The target is CpcD from Cyanophyceae, possibly a single domain of it: MLLFTVEELEQRGIPYNQKSQFVFQGRLFTKTISFSQRIRETAIELYKSYLNSGVFCMLVETPEYVTICRQK

The starting binder is a nanobody (VHH) of 122 residues: QVQLVESGGGSVQAGGSLRLSCAASGSIFSIYMLGWYRQAPGKQRELVAAILPDGSTLYADFVKGRFTISRDNAKNTVYLQMNSLKPEDTAVYYCKALIIIDEALRFVDAYWGQGTQVTVSS

Here is the predicted structure of the unmutated complex.
């Protein structure tokens, strides 16, 4: 499962907070929707459902929320 | 404040059909996703089907074409047509909505219905 903190992405040189899109491992991702940490499990369920449907995605989180990002 | 009201549950013989409805009301202006989950006794709640804002649908693997999710945007109602029902489909079925609560950040929160019992006897 591709799950990273914003801090981890920024430490890798990915300017996650600057744009609605970013490149990770040669793939372009766009931010879609954010979930509060209270419902983090719902974000994980949607992530798994996207993968089963052939849509590549990743999760990026802070202490307050988690964002699902889809490959463009 | 969002309220979800399920209907259409009940008892049916194996091979039969049921149609579940979930009407969303209240502050429903920014519904992102509507869907169905189910929970059988002693099991974890699991996704059955969902509709995204673009009209695309997601189904669990166990559905295998037996169930169809649909939405009436004018009524803010989601339906689950369940065909070829099996005893293994016996569960409480819950409607779930993801509602955008912060438009600027595209934040969602989850709201659940109270559940409707589906019982499939052999």
């Amino acid at each position: 499962m591709l799950l990273f903190t914003v801090e981890e992405l920024e430490q890798r040189g990915i300017p996650y907070n600057q744009k609605s899109q970013f490149v990770f491992q040669g793939r372009l991702f766009t931010k879609t929707i954010s979930f509060s940490q209270r419902i983090r499990e719902t974000a994980i369920e949607l992530y798994k459902s996207y993968l089963n449907s052939g849509v590549f995605c990743m999760l990026v989180e802070t202490p307050e929320y988690v964002t699902i990002c889809r490959q463009k | 404040q969002v309220q979800l009201v399920e209907s259409g549950g009940g008892s049916v013989q194996a091979g039969g059909s049921l149609r579940l409805s979930c009407a969303a009301s209240g502050s429903i202006f920014s519904i992102y996703m509507l869907g169905w989950y189910r929970q059988a006794p002693g099991k974890q709640r699991e996704l059955v089907a969902a509709i995204l804002p673009d009209g695309s649908t997601l189904y669990a693997d166990f559905v295998k074409g037996r169930f169809t999710i649909s939405r009436d945007n004018a009524k803010n109602t989601v339906y689950l047509q369940m065909n070829s029902l099996k005893p293994e489909d016996t569960a409480v079925y819950y409607c779930k909505a993801l509602i955008i609560i912060d438009e600027a950040l595209r934040f969602v929160d989850a709201y659940w219905g109270q559940g409707t019992q589906v019982t499939v006897s052999s």

Residues are numbered sequentially along each chain, not by an antibody scheme. The site spans a target strand (Ile33 to Phe35), neighboring Tyr65, a loop (Arg38, Ile39) and a helix (Thr42 to Tyr50). The binder's CDR3 pairs with the strand and reaches the loop and helix, while its framework Tyr37 hydrogen-bonds to target Glu45.

All structures and effects here are computed, not measured, and come from comparing predicted interfaces. Each mutant is made from the template, the best design so far.

## Mutant 1

In Met33Trp + Ala110Ile, the original methionine grazes target Leu46 and the alanine rests on target Ile39. The pair is computed to be unfavorable, so the template stays. No reliable pose emerges to show which replacement is responsible.

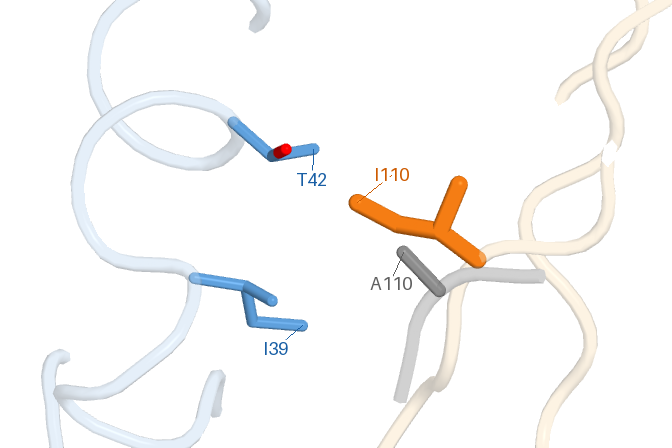
Ala110Ile beside target Ile39 and Thr42, with the old side chain gray, the new one orange and target residues blue. Throughout, dashed lines are the polar contacts of just the one model drawn; the text follows the consensus of the predictions, so the two can differ.

## Mutant 2

Leu98Ile + Arg106Tyr changes a leucine lying against target Phe35 and Thr42, and an arginine that contacts target Ile33 and pairs with the Ser34 backbone. It is predicted to weaken binding and is dropped. The binder's placement is too uncertain to reveal why.

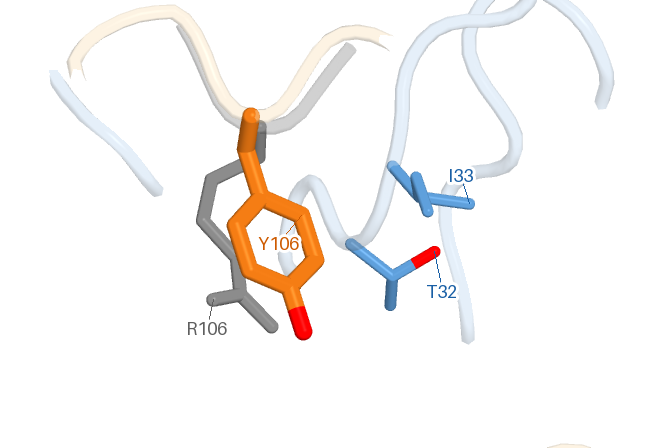
Arg106Tyr near target Thr32 and Ile33.

## Mutant 3

Before Leu105Arg + Phe107Ile, the leucine only brushes target Ser34, while the phenylalanine covers Ser34 and Tyr65. The mutant is predicted to stabilize the complex and becomes the template. Both new side chains lie against target Tyr65, and Arg105 also hydrogen-bonds to it. Arginine's long stem and polar tip plausibly suit a tyrosine, though the two replacements' effects cannot be separated.

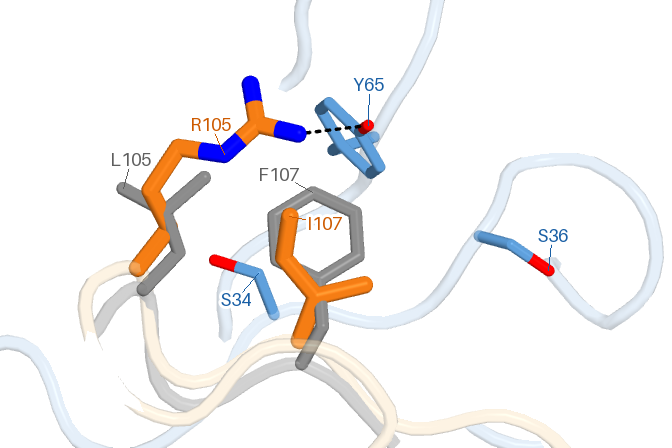
Leu105Arg + Phe107Ile with target Ser34, Ser36 and Tyr65.

## Mutant 4

Leu98Trp + Ala110Tyr puts aromatic rings where leucine meets target Phe35 and Thr42 and alanine meets Ile39. Predicted affinity is much lower, and the template is kept. There is no dependable pose, but the two large rings may crowd this part of the interface.

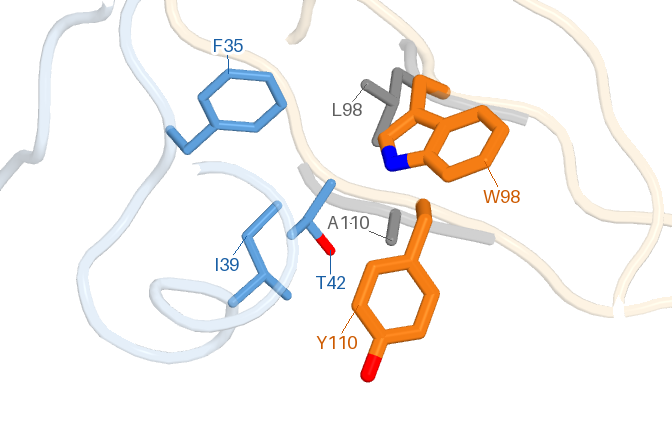
Leu98Trp + Ala110Tyr with target Phe35, Ile39 and Thr42.

## Mutant 5

Tyr32Trp + Leu52Phe alters a CDR1 contact with target Ile33 and a CDR2 contact with target Tyr50. It is superior by the score, and both replacements are carried forward. Trp32 reaches target Ile33 and Phe35. Phe52 only skims target Leu46 and Tyr50, but binder Leu58 now settles against Tyr50. Broader hydrophobic coverage may explain the gain.

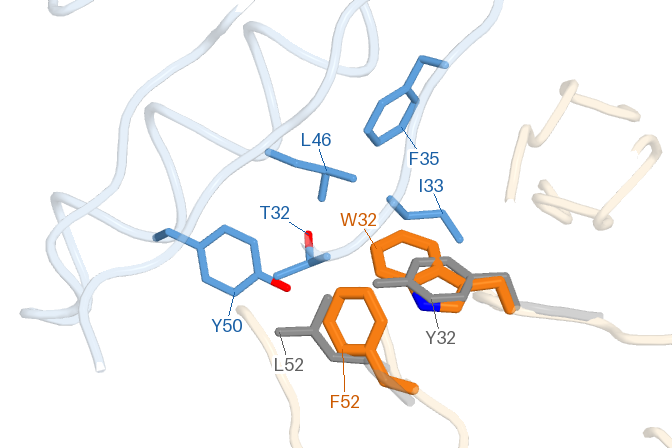
Tyr32Trp + Leu52Phe with target Ile33, Phe35, Leu46 and Tyr50.

## Mutant 6

Phe52Tyr + Ile107Leu replaces that lightly engaged phenylalanine and an isoleucine touching target Ser36 and Tyr65. Predicted affinity is about the same, so the template stands. Tyr52 meets target Leu46, and Leu107 extends to target Ser34 and Phe35. These gains may be offset as binder Trp32 leaves Phe35 and binder Val108 loses a backbone hydrogen bond to Ser36.

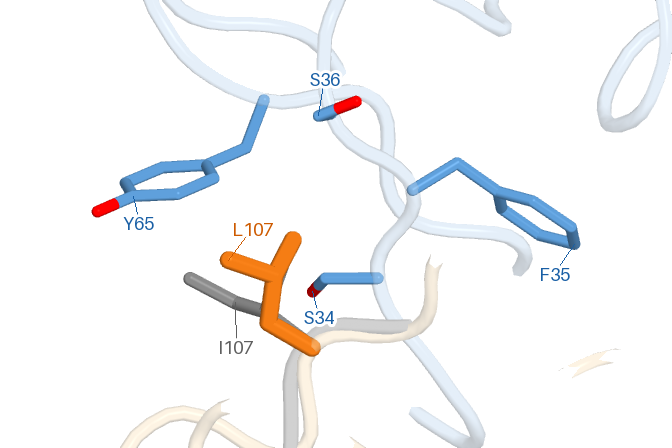
Ile107Leu with target Ser34, Phe35, Ser36 and Tyr65.

## Mutant 7

Trp32Leu + Ala110Ile exchanges the tryptophan on target Ile33 and Phe35 and the alanine on Ile39. It is computed to be strongly unfavorable and is discarded, with no trustworthy pose. Ile110 has now appeared in two inferior mutants, suggesting that a β-branched residue fits poorly, although its partners could be responsible.

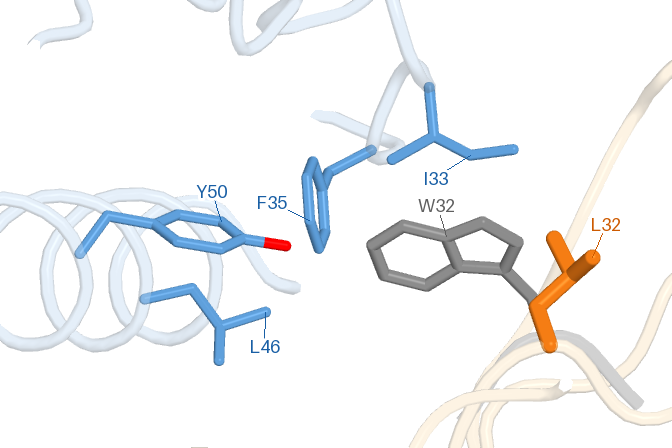
Trp32Leu, laid onto the template's pose, with target Ile33, Phe35, Leu46 and Tyr50.

## Mutant 8

Phe52Trp + Ile107Leu revisits the phenylalanine near target Leu46 and Tyr50 and the isoleucine on Ser36 and Tyr65. The change is computed to be roughly neutral and is not adopted. Trp52 merely grazes target Tyr50, Leu107 shifts to target Ser34 and Phe35, and the losses of mutant 6 recur. Position 52 seems to tolerate different rings, perhaps because it is peripheral.

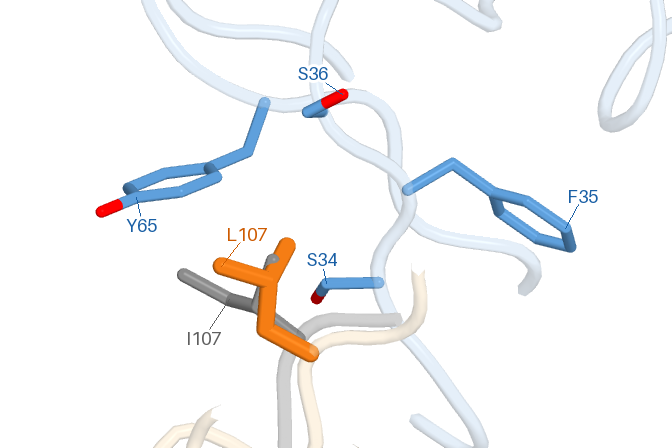
Ile107Leu beside target Ser34, Phe35, Ser36 and Tyr65.

## Mutant 9

Trp32Gln + Leu98Phe changes residues that share target Phe35 and also touch Ile33 and Thr42, respectively. The mutant is inferior by the score and is set aside. Phe98 adds target Ile39, but Gln32 finds no lasting partner and binder Arg106 loses its hold on the strand. New packing by binder Met33 and Phe52 apparently fails to compensate.

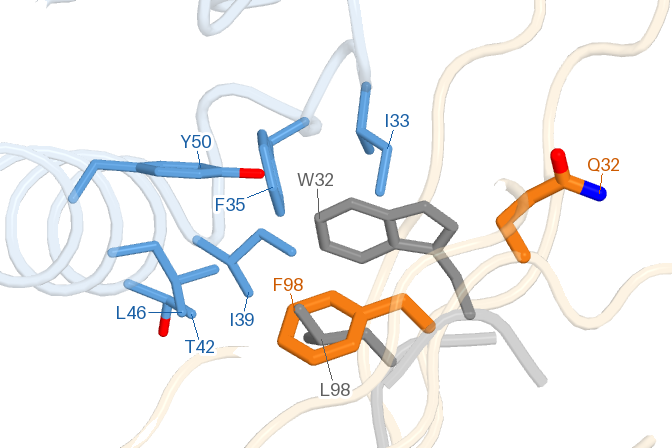
Trp32Gln + Leu98Phe with target Ile33, Phe35, Ile39 and Thr42.

## Mutant 10

In Ile100Leu + Arg106Val, both original residues contact target Ile33, and the arginine hydrogen-bonds to the backbone of Thr32 and Ser34. The pair is predicted to destabilize the complex and is dropped. Leu100 scarcely reaches Ile33, while Val106 lies against target Ser34, Phe35 and Tyr65 without those hydrogen bonds. Nonpolar contact may be a poor substitute for strand pairing.

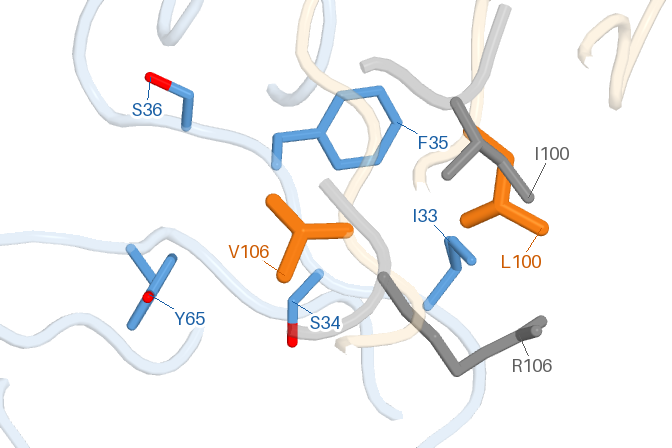
Ile100Leu + Arg106Val, with the old binder laid onto the new pose, near target Ile33, Ser34, Phe35 and Tyr65.

## Mutant 11

Leu98Tyr + Ala110Asp replaces the leucine on target Phe35 and Thr42 and the alanine on Ile39. It is predicted to weaken binding greatly, leaving the template in place. Those contacts persist, and Asp110 even gains a salt bridge to target Arg38, so the contacts do not explain the result. Burying polar groups is one possible cost.

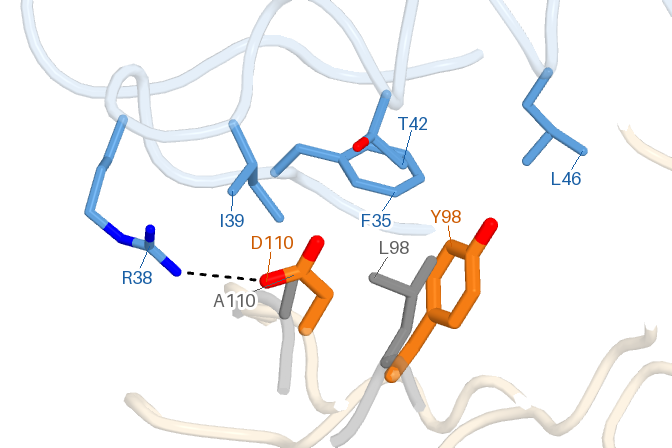
Leu98Tyr + Ala110Asp with target Phe35, Arg38, Ile39 and Thr42.

## Mutant 12

Leu58Tyr + Asp109Gln involves a leucine against target Ser49 and Tyr50 and an aspartate salt-bridged to target Arg38. Predicted affinity is lower, and neither replacement is kept. Tyr58 retains only Ser49, and neutral Gln109 just brushes target Ile39. Losing the charge pair and the Tyr50 contact probably contributes.

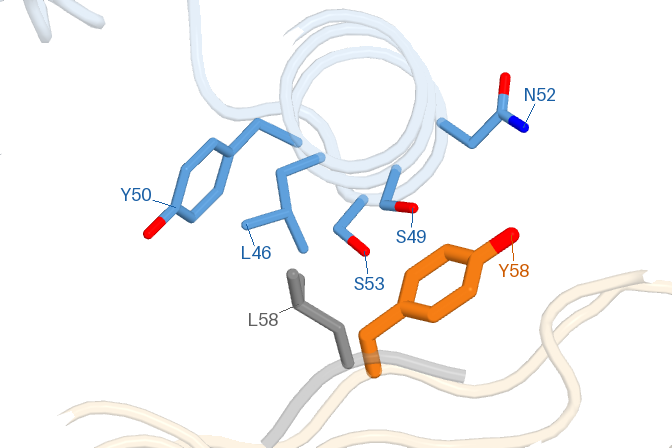
Leu58Tyr with target Leu46, Ser49, Tyr50, Asn52 and Ser53.

## Mutant 13

Phe52Ile + Val108Ser changes the ring near target Leu46 and Tyr50, and a valine that contacts target Ile33 and Phe35 while pairing with the Ser34 and Ser36 backbone. The mutant is far inferior by the score and is discarded. Its pose is uncertain, but serine lacks valine's hydrophobic surface and strand preference, which may loosen the pairing.

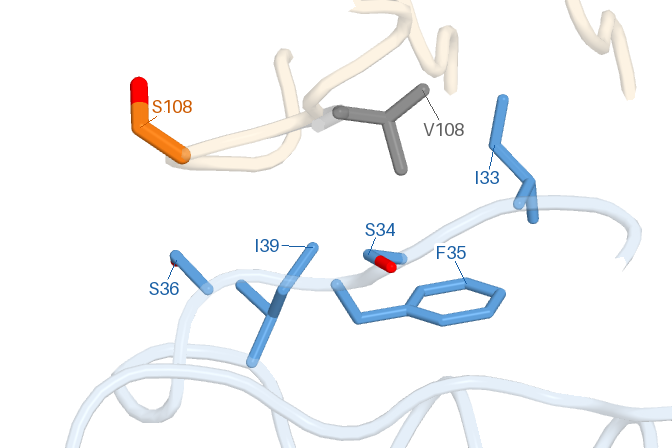
Val108Ser, laid onto the template's pose, with target Ile33 through Ser36 and Ile39.

## Mutant 14

Arg106Gln + Asp109Ser replaces the arginine along target Thr32 to Ser34 and the aspartate paired with Arg38. It is computed to be unfavorable and is not retained. Gln106 keeps only its backbone bond to Ser34, and Ser109 makes glancing contact with target Arg38 and Ile39. The lost side-chain interactions are the likely cost.

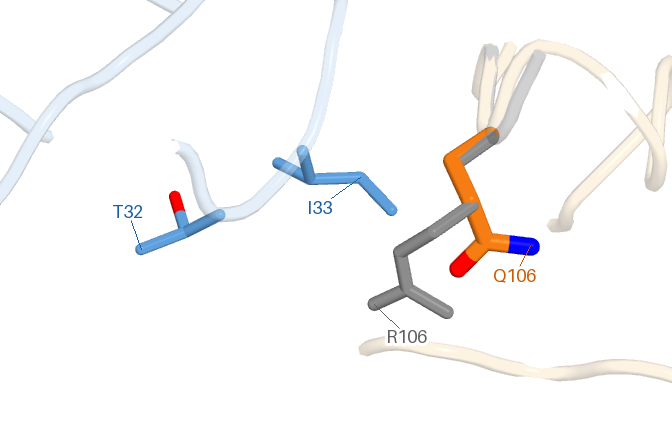
Arg106Gln near target Thr32 and Ile33.

## Mutant 15

Ile107Asn + Asp109Leu reverses the polarity of the residues facing target Ser36 and Tyr65 on one side and Arg38 on the other. It is predicted to destabilize the complex severely, so the template stays. No convincing pose is found, but leucine cannot form the salt bridge, and asparagine may pack poorly against Tyr65.

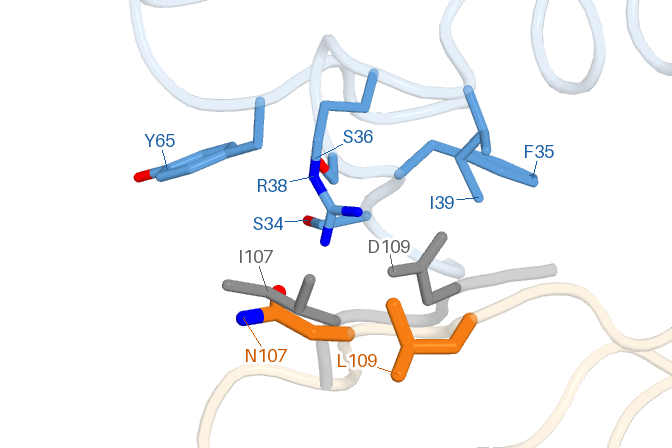
Ile107Asn + Asp109Leu with target Ser36, Arg38, Ile39 and Tyr65.

## Mutant 16

In Leu34Thr + Ala110Gln, the leucine has no persistent target contact and the alanine rests on target Ile39. The pair is predicted to strengthen binding and enters the template. Gln110 keeps Ile39 and hydrogen-bonds to target Thr42, while binder Lys96 gains a salt bridge to target Glu45. These polar links may outweigh some lost packing, including that of binder Trp32 on target Phe35. Thr34 still makes no steady contact but could act indirectly.

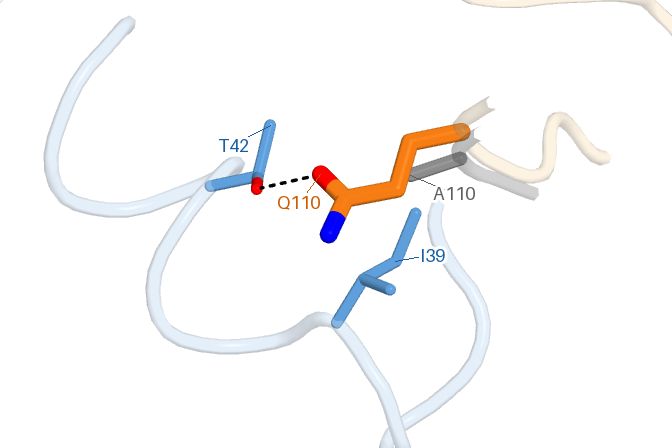
Ala110Gln beside target Ile39 and Thr42.

## Mutant 17

Leu58Phe + Ile107Thr changes the aliphatic residues lying against target Tyr50 and Tyr65, respectively. Predicted affinity is lower, and the template is unchanged. Phe58 meets target Ser49 instead of Tyr50, while Thr107 stays on Tyr65. Both tyrosines probably receive less hydrophobic cover.

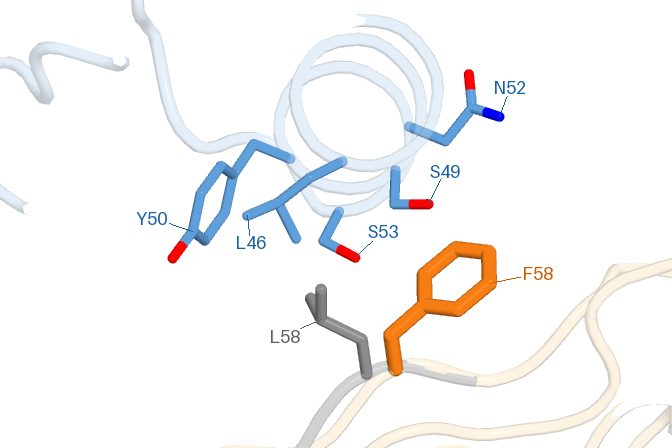
Leu58Phe with target Leu46, Ser49, Tyr50, Asn52 and Ser53.

## Mutant 18

Ser30Asn + Asp109Glu alters a serine with no regular target partner and the aspartate bridging to target Arg38. The mutant is about equal by the score and is not adopted. Asn30 remains unengaged and Glu109 preserves the salt bridge, suggesting that charge matters more than length here.

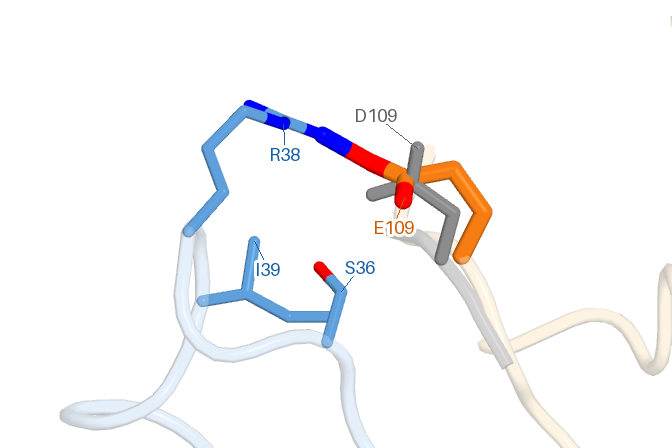
Asp109Glu with target Ser36, Arg38 and Ile39.

## Mutant 19

Lys96Pro + Ile100Leu replaces a lysine bonded to target Thr42 and Glu45 and the isoleucine on target Ile33. It is computed to be highly unfavorable and is rejected. Pro96 makes no lasting contact, Leu100 only skims Ile33, and binder Tyr37 stops packing against Glu45. Proline removes a polar anchor and may also distort the base of CDR3.

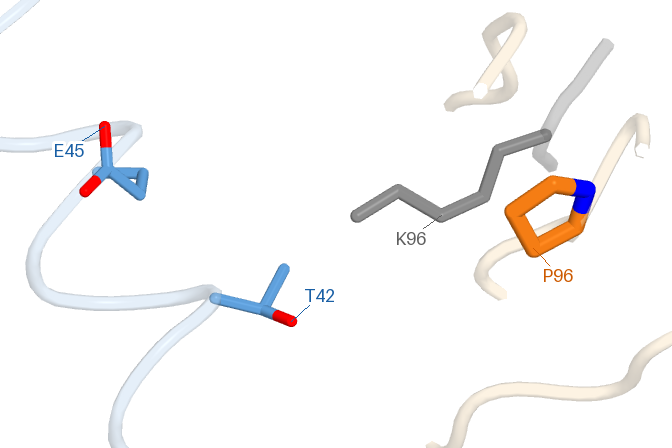
Lys96Pro near target Thr42 and Glu45.

## What this target wants from a binder

The best design is mutant 16, which carries Tyr32Trp + Leu34Thr + Leu52Phe + Leu105Arg + Phe107Ile + Ala110Gln. Its predicted affinity is much higher than the starting binder's, with moderate confidence in the modelled interface.

Its sequence is: QVQLVESGGGSVQAGGSLRLSCAASGSIFSIWMTGWYRQAPGKQRELVAAIFPDGSTLYADFVKGRFTISRDNAKNTVYLQMNSLKPEDTAVYYCKALIIIDEARRIVDQYWGQGTQVTVSS

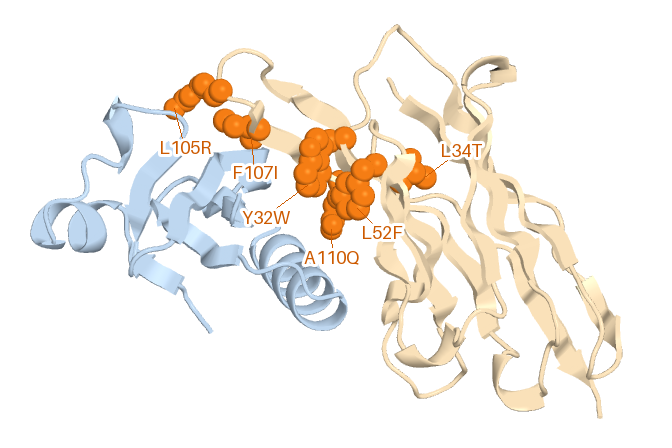
The final complex, with the target pale blue, the binder pale orange and side chains that differ from the start as orange spheres.

The predictions favor a CDR3 that pairs with the target strand through Arg106 and Val108. Around it they favor hydrophobic cover: Trp32 and Ile100 on target Ile33, Leu98 on target Phe35, Leu58 on target Tyr50, and Ile107 on target Tyr65. The preferred polar partners are Arg105 for target Tyr65, aspartate or glutamate at 109 for target Arg38, Gln110 and Lys96 for target Thr42, and Lys96 and Tyr37 for target Glu45. Binder position 52 appears to accept several aromatic rings, and 107 also accepts leucine.

The predictions disfavor aromatic residues or isoleucine at binder position 98, smaller side chains at 32, neutral ones at 109, and isoleucine, tyrosine or aspartate at 110. The same holds for polar residues at 107 or 108 and for the loss of Lys96 or Arg106. Because every mutant carries two replacements, each single-position preference remains an inference.